Substitutions in an antibody Fv modelled against CbiG

A loop glutamate, hydrogen-bonded by a pair of antibody serines in the starting model, was the most distinctive residue of this site on the cobalamin biosynthesis protein CbiG from Lutibaculum baratangense. All structures and binding effects described here came from computation, and none was measured.

Target sequence: MTPMPEDRLIVAAGFGMRREVGTSELVALFNSALAQSGLERDAISCFATLTDRTALPAFRAAVIHFGAATRIVTRGEMARVKHRIVTHSPEVERLYGVGSVAEAVALIAAGSDSQILLPRIVSPAATCALAAPPA

Starting Fv: VH: QVQLQESGGGLVNLGGSMTLSCVASGFSFRYDVMSWVRQTPEKTLELVAAISPGGKSAYYPDTLKGRVTISRDNAKKTLYLQMSSLNFEDTALYYCARIWFAANDEPYWGQGTTVTVSS VL: DIELTQSPPSLPVSLGDQVSISCRSSQSLKYEYGDNNLHWYLQKPGQSPKLVIYKVSNRASGVPDRFSGSGSGTDFTLKISRVAAEDLGLYFCSQGLSLTTTFGSGTKLEIK

The two are predicted to dock like this:
């Protein structure tokens, strides 16, 4: 039986990461994001992160592990969604100009009118959030 | 404003079947886990079924598996519950609900539709 | 599979009292890389449940600051510092993950 294409979800996963993050941590963090949102893996169309984090070995390995497309987001792009962030970390805002990197990159990857589906969740060295275009 | 409107309840004979419907408006619907929750005459809340946003996965309590089916039509923003082999313990107020917390949005419960199983 | 046990099942009060309602989980709700997804609802007579506290300690929109929630792991508490008439009704805790949701046994807050 062939799946119905009209029911595919288009959700972006956004990641904020310290440089020391490990692959197993990112895998566990994303699986937790799926569990907390109730989404299956195939609803997630891409993994997004900042330009200077895309080459991290752990991120590349997680992308391969999940077979994910990637979306590279610049700091300039993040500024455009500052007003749509729901989680506000003062330290992150001081460093990056937005309250949450994970939320910002997810919103950018999901499009100009996108909305947060899952506010950021946190692991020791990473954060993850989910966003989607309006229905 | 979010709205959830249940229908399809009523009086049903022991061993019978029925289908409940819930029409949603005011939110994305297709991105949300949707649930049926019932409240017994003793006021106990019980999950009856839940379904993933894409409709590919469903959860049923063990006591209800085999006689309850949840489904959704995202184009119509409609949630369904099919029940068969009804017994007296199925008498309850059935709520359509978005009770899954994926964002800072509040959960939403409909007003409920009453199912009464009689002999 | 997770059971939530509330106590007490009935809590008679006078208006202005400070009260606490307990919810205990059969398993830890503290899981890898996530919040404790423990929530509190109030159901007034003839109404559907309404969210009061989400994720242990966060007040829902419009909920007054006399409501607070606390706890971690298996033991959770809802506190009302000055009970008002609009606070009377049936309280449920709930938890959910991966399509599952369970509800506590309920606590009826009522006038003595």

Heavy- and light-chain residues carry the prefixes H: and L:, and unprefixed residues belong to the target. Numbering is sequential along each chain. Each variant was made from, and compared with, the best design so far, termed the parent.

1. L:Y31L/L:Y33E/L:G34S was predicted to weaken affinity greatly. In the parent's CDR-L1, L:Tyr31 rested on Gln36, L:Gly34 grazed Ser32 and Gln36, and L:Tyr33 lay against Glu25, Ala28, Leu29, Ser123 and Pro124. The variant could not be placed reliably. Exchanging a ring for a carboxylate beside Glu25 may have been costly, but no substitution was tested alone.

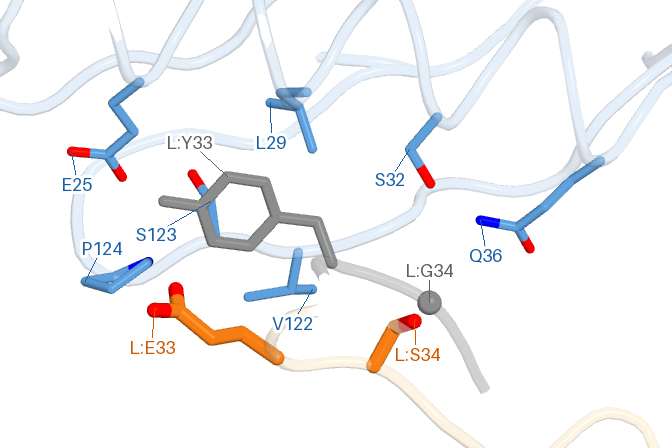
L:Y33E and L:G34S overlaid on the parent's pose near Glu25, Leu29, Ser32 and Gln36, with old side chains gray, new ones orange and target residues blue. Only one of the repeated predictions is pictured each time, with dashes for its possible hydrogen bonds; the text goes by what most predictions agree on, which may be fewer bonds.

2. Predicted binding after H:Y31T/H:S57Y was worse than that of the parent. In CDR-H1, H:Tyr31 had packed against Leu9, Leu117, Ala132 and Ala135 and hydrogen-bonded to the Pro133 backbone, whereas the smaller threonine met only Gln115. In CDR-H2, H:Ser57 had hydrogen-bonded to Glu40, whereas tyrosine merely brushed Ile10 and Ala43. The Fv adopted a different pose, and either loss could have contributed.

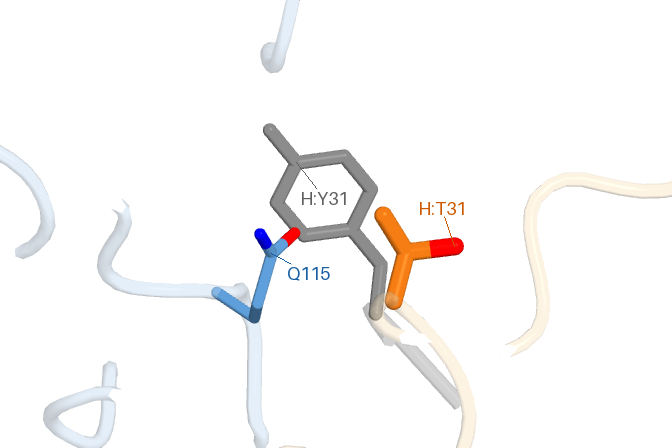
H:Y31T beside Gln115, with the parent superimposed on the variant's pose.

3. With H:N104K/L:N37F/L:L97N, modelled binding held roughly steady. H:Lys104 packed on Val86, which asparagine had only skimmed, and L:Phe37 made a new contact with Gln36. In CDR-L3, however, L:Asn97 gave up the leucine's packing on Ala35 and Gln36. Gains and losses may have cancelled, and the parent was retained.

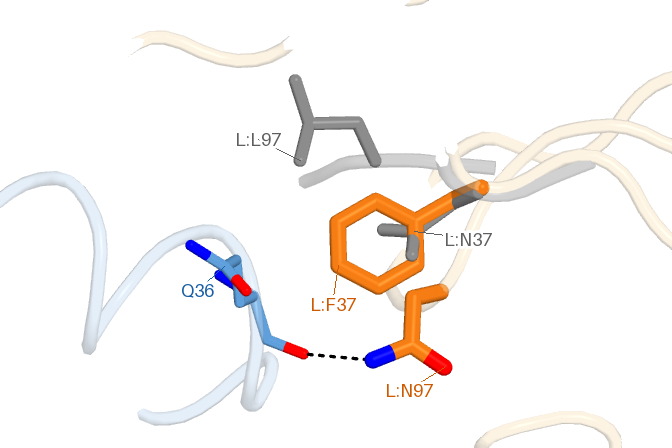
L:L97N and L:N37F around Gln36, with the parent superimposed on the variant's pose.

4. Applied to the parent, H:Y31H/H:V33T strongly disfavored computed binding. No dependable pose emerged. Histidine offered a smaller, more polar ring for the largely nonpolar patch around Leu9 and Leu117, and threonine introduced a hydroxyl where H:Val33 had rested on Gly38. Both plausibly reduced hydrophobic contact, although their effects were not separated.

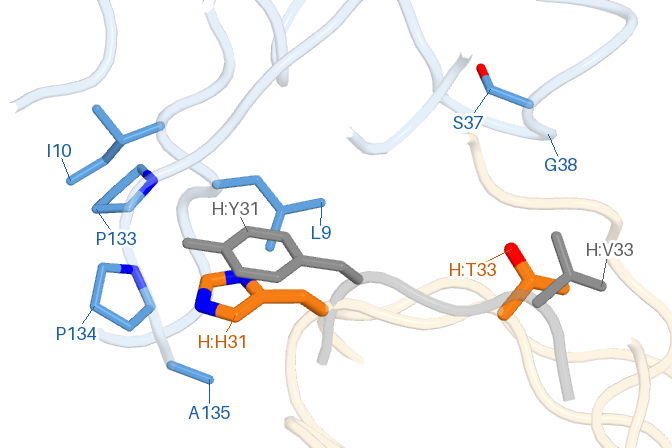
H:Y31H and H:V33T overlaid on the parent's pose near Leu9, Gly38, Pro133 and Ala135.

5. H:S57D improved predicted affinity, and the variant became the parent. The serine's hydrogen bonds to Glu40 gave way to a carboxylate close to that same acidic residue, so the local contacts did not explain the gain. Nearby, the H:Gly54 backbone acquired a hydrogen bond to Glu40 and H:Lys56 packed against it, suggesting that a small adjustment of CDR-H2 outweighed the repulsion.

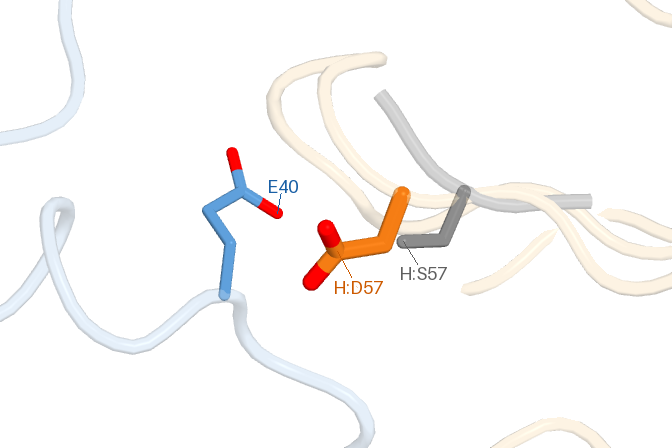
H:S57D next to Glu40.

6. Modelled binding after H:S52H/H:K56R/L:Y33F was far worse than that of the parent. H:Ser52 had hydrogen-bonded to Glu40, H:Lys56 had formed a salt bridge with Asp42, and L:Tyr33 had covered Ala28, Leu29, Ser123 and Pro124. The variant's pose was too uncertain to interpret. Arginine preserved the charge and phenylalanine the ring, making the bulkier histidine a plausible but unproven cause.

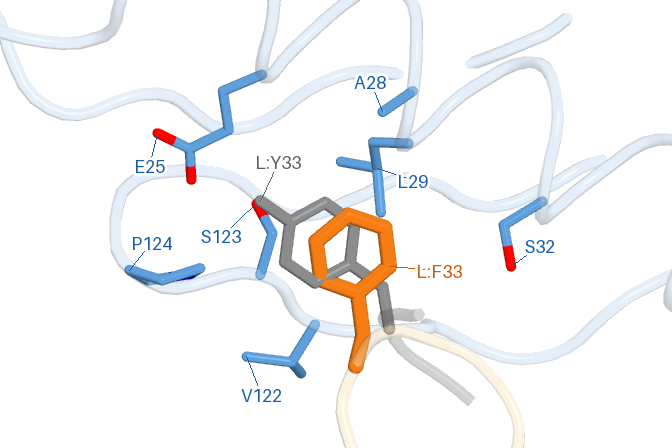
L:Y33F among Ala28, Leu29, Ser32, Ser123 and Pro124.

7. With H:W100V/H:A103N, predicted binding improved, and both CDR-H3 substitutions were carried forward. H:Trp100 had packed on Gln36 and Ser37 and hydrogen-bonded to the Gln36 backbone, whereas valine scarcely reached either residue. H:Ala103 had rested on Ile116; asparagine instead hydrogen-bonded to that residue's backbone and packed on Leu117. An amide suits exposed strand backbone and may have offset the lost tryptophan contacts, but neither substitution could be credited alone.

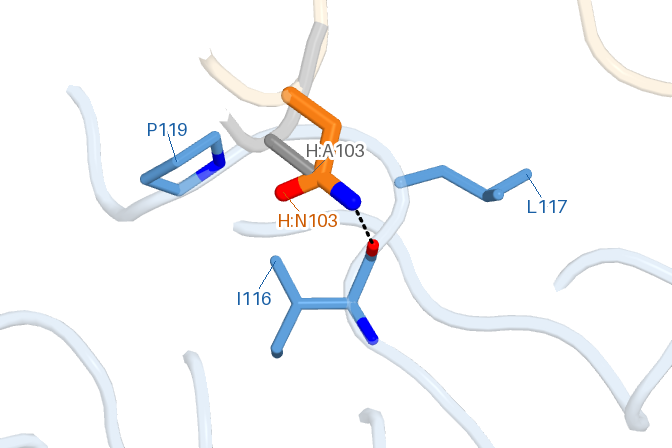
H:A103N alongside Ile116, Leu117 and Pro119.

8. Introduced into the parent, L:S98G disfavored computed binding and was set aside. The main-chain hydrogen bond from this CDR-L3 position to Ala35 survived, but the serine's packing on Ala35 was lost. That loss, or the greater flexibility of glycine, may have accounted for the decline in this background.

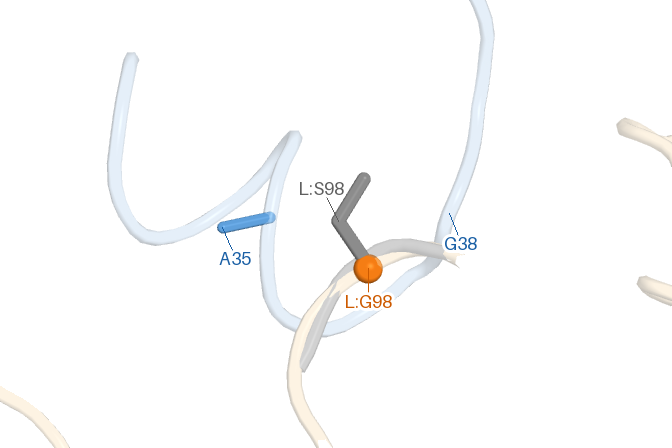
L:S98G near Ala35 and Gly38.

9. L:G34T/L:D35P/L:S98G was predicted to improve affinity, and all three substitutions entered the parent. L:Thr34 hydrogen-bonded to Ser32 and packed on Gln36, both of which glycine had only grazed. L:Pro35 also packed on Gln36, where aspartate had made no persistent contact. The backbones of L:Glu32 and L:Tyr33 lost hydrogen bonds to Ser32 and Gln36, respectively, while L:Glu32 gained contact with Ala28. L:Gly98 again kept only its main-chain bond to Ala35. Because L:S98G alone had been unfavorable, the benefit probably came from the CDR-L1 pair fitting the helix more closely.

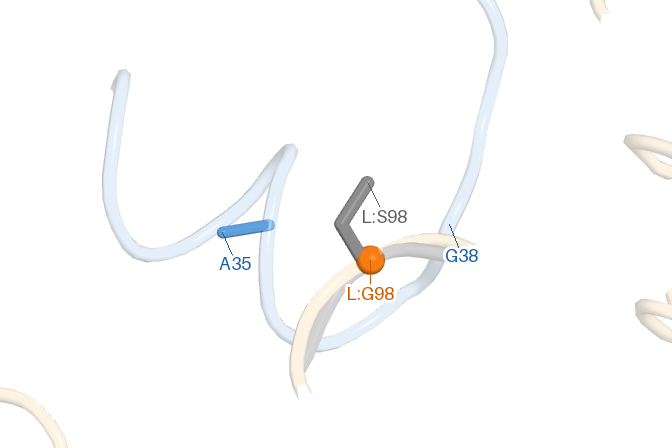
L:S98G, as part of the triple variant, near Ala35 and Gly38.

10. Computed binding after H:S52E/H:G54A fell far below that of the parent. No reliable complex was obtained. Glutamate replaced a hydrogen-bond donor to Glu40 with a like charge, and alanine added a methyl group where the H:Gly54 backbone had bonded to Asp7 and Glu40. Either could have disturbed this closely fitted loop.

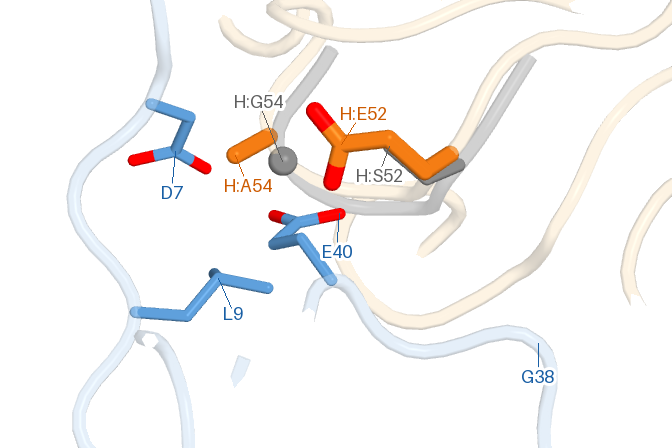
H:S52E and H:G54A overlaid on the parent's pose near Asp7, Gly38 and Glu40.

11. With H:K56R, predicted binding was essentially unchanged, and lysine was kept. Arginine preserved the packing on Glu6, Glu40 and Asp42 and the Asp42 salt bridge, adding a salt bridge to Glu40 and a hydrogen bond to the Asp7 backbone. Elsewhere, H:Tyr80 gained contact with Met4, but H:Arg30 lost its hydrogen bond to the Arg8 backbone. Either cation appeared to suit this acidic patch, so H:K56R alone was unlikely to explain variant 6.

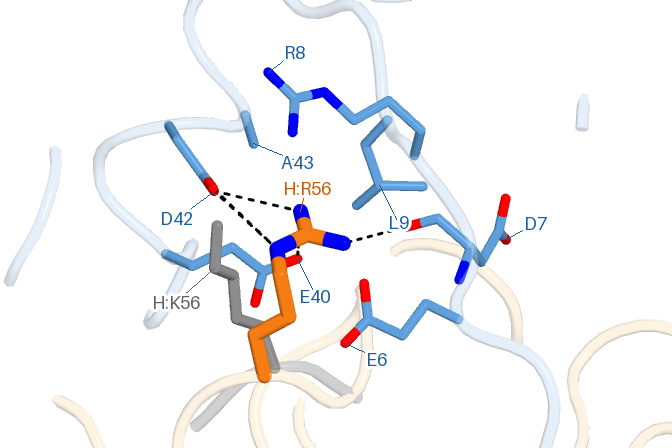
H:K56R among Glu6, Asp7, Glu40 and Asp42.

12. Applied to the parent, L:G98R was about neutral for modelled binding and was not adopted. Arginine kept the main-chain hydrogen bond to Ala35 and restored packing there. That packing evidently mattered little in this background, although glycine had fared worse than serine before CDR-L1 changed.

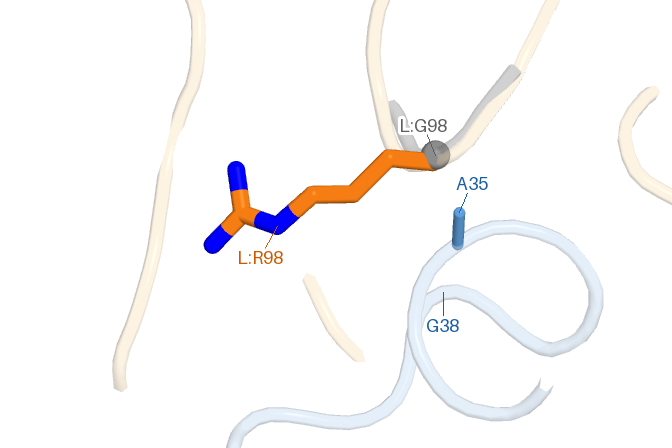
L:G98R near Ala35 and Gly38.

13. H:G55D/H:D57E sharply weakened predicted affinity. H:Gly55 had lightly touched Glu6 and Glu40, and H:Asp57 already lay against Glu40. The variant yielded no trustworthy pose. An added carboxylate and a lengthened one may have brought too much negative charge to this patch, or the turn may have needed its glycine.

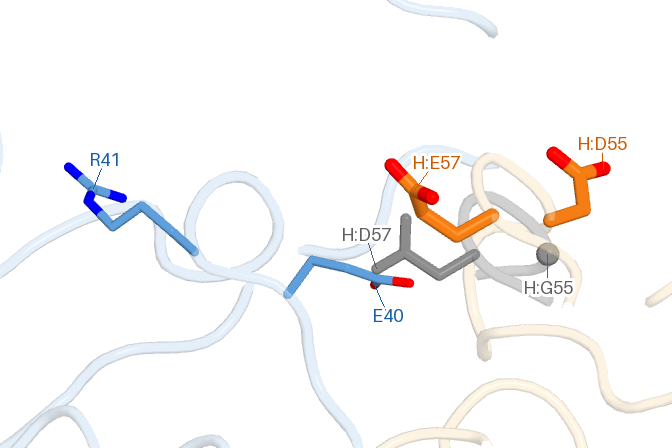
H:G55D and H:D57E near Glu40 and Arg41.

14. Predicted binding after H:Y31D was far worse than that of the parent. Tyrosine had spanned Leu9, Gln115, Leu117, Ala132 and Ala135 while hydrogen-bonding to the Pro133 backbone. With aspartate, the Fv could not be positioned with confidence. This single substitution, consistent with variants 2 and 4, suggested that the patch favored a large aromatic side chain over smaller polar ones.

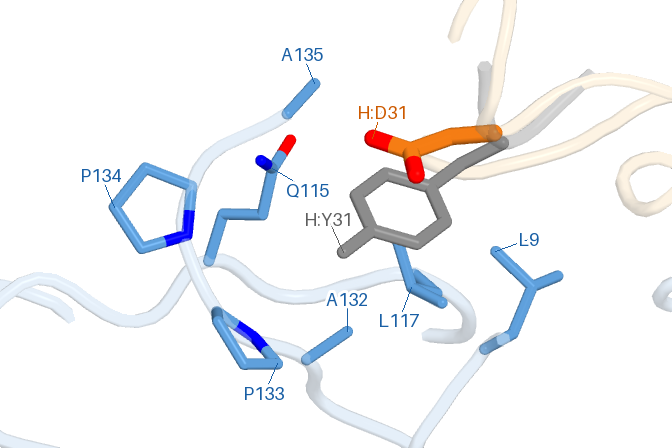
H:Y31D overlaid on the parent's pose near Leu9, Leu117, Pro133 and Ala135.

The best design overall was variant 9, which carried H:S57D/H:W100V/H:A103N/L:G34T/L:D35P/L:S98G. Its interface was modelled with confidence, and its predicted binding was far better than that of the starting Fv.

Final Fv: VH: QVQLQESGGGLVNLGGSMTLSCVASGFSFRYDVMSWVRQTPEKTLELVAAISPGGKDAYYPDTLKGRVTISRDNAKKTLYLQMSSLNFEDTALYYCARIVFANNDEPYWGQGTTVTVSS VL: DIELTQSPPSLPVSLGDQVSISCRSSQSLKYEYTPNNLHWYLQKPGQSPKLVIYKVSNRASGVPDRFSGSGSGTDFTLKISRVAAEDLGLYFCSQGLGLTTTFGSGTKLEIK

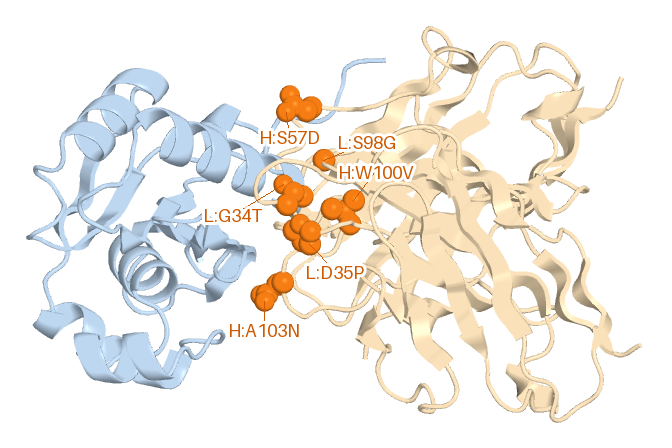
The final complex, with the target pale blue, the Fv pale orange and side chains differing from the start shown as orange spheres.

The predictions favored tyrosine at H:31, covering the Leu9 and Leu117 patch and bonding to the Pro133 backbone. Facing Glu6, Glu40 and Asp42, they favored a compact CDR-H2 with serine at H:52, glycines at H:54 and H:55, lysine or arginine at H:56 and aspartate at H:57; of these, only the last two positions were varied alone. Asparagine at H:103, bonding to the Ile116 backbone, was favored together with valine at H:100. Along the helix, the best model kept an aromatic ring at L:33 and leucine at L:97, with threonine at L:34 and proline at L:35 against Ser32 and Gln36. L:98 bonded to Ala35 through its backbone and, in that setting, accepted glycine or arginine. The changes to avoid, judged mostly from combined substitutions, were smaller polar residues at H:31, an acid at L:33, and added bulk or further negative charge at H:52, H:54, H:55 and H:57.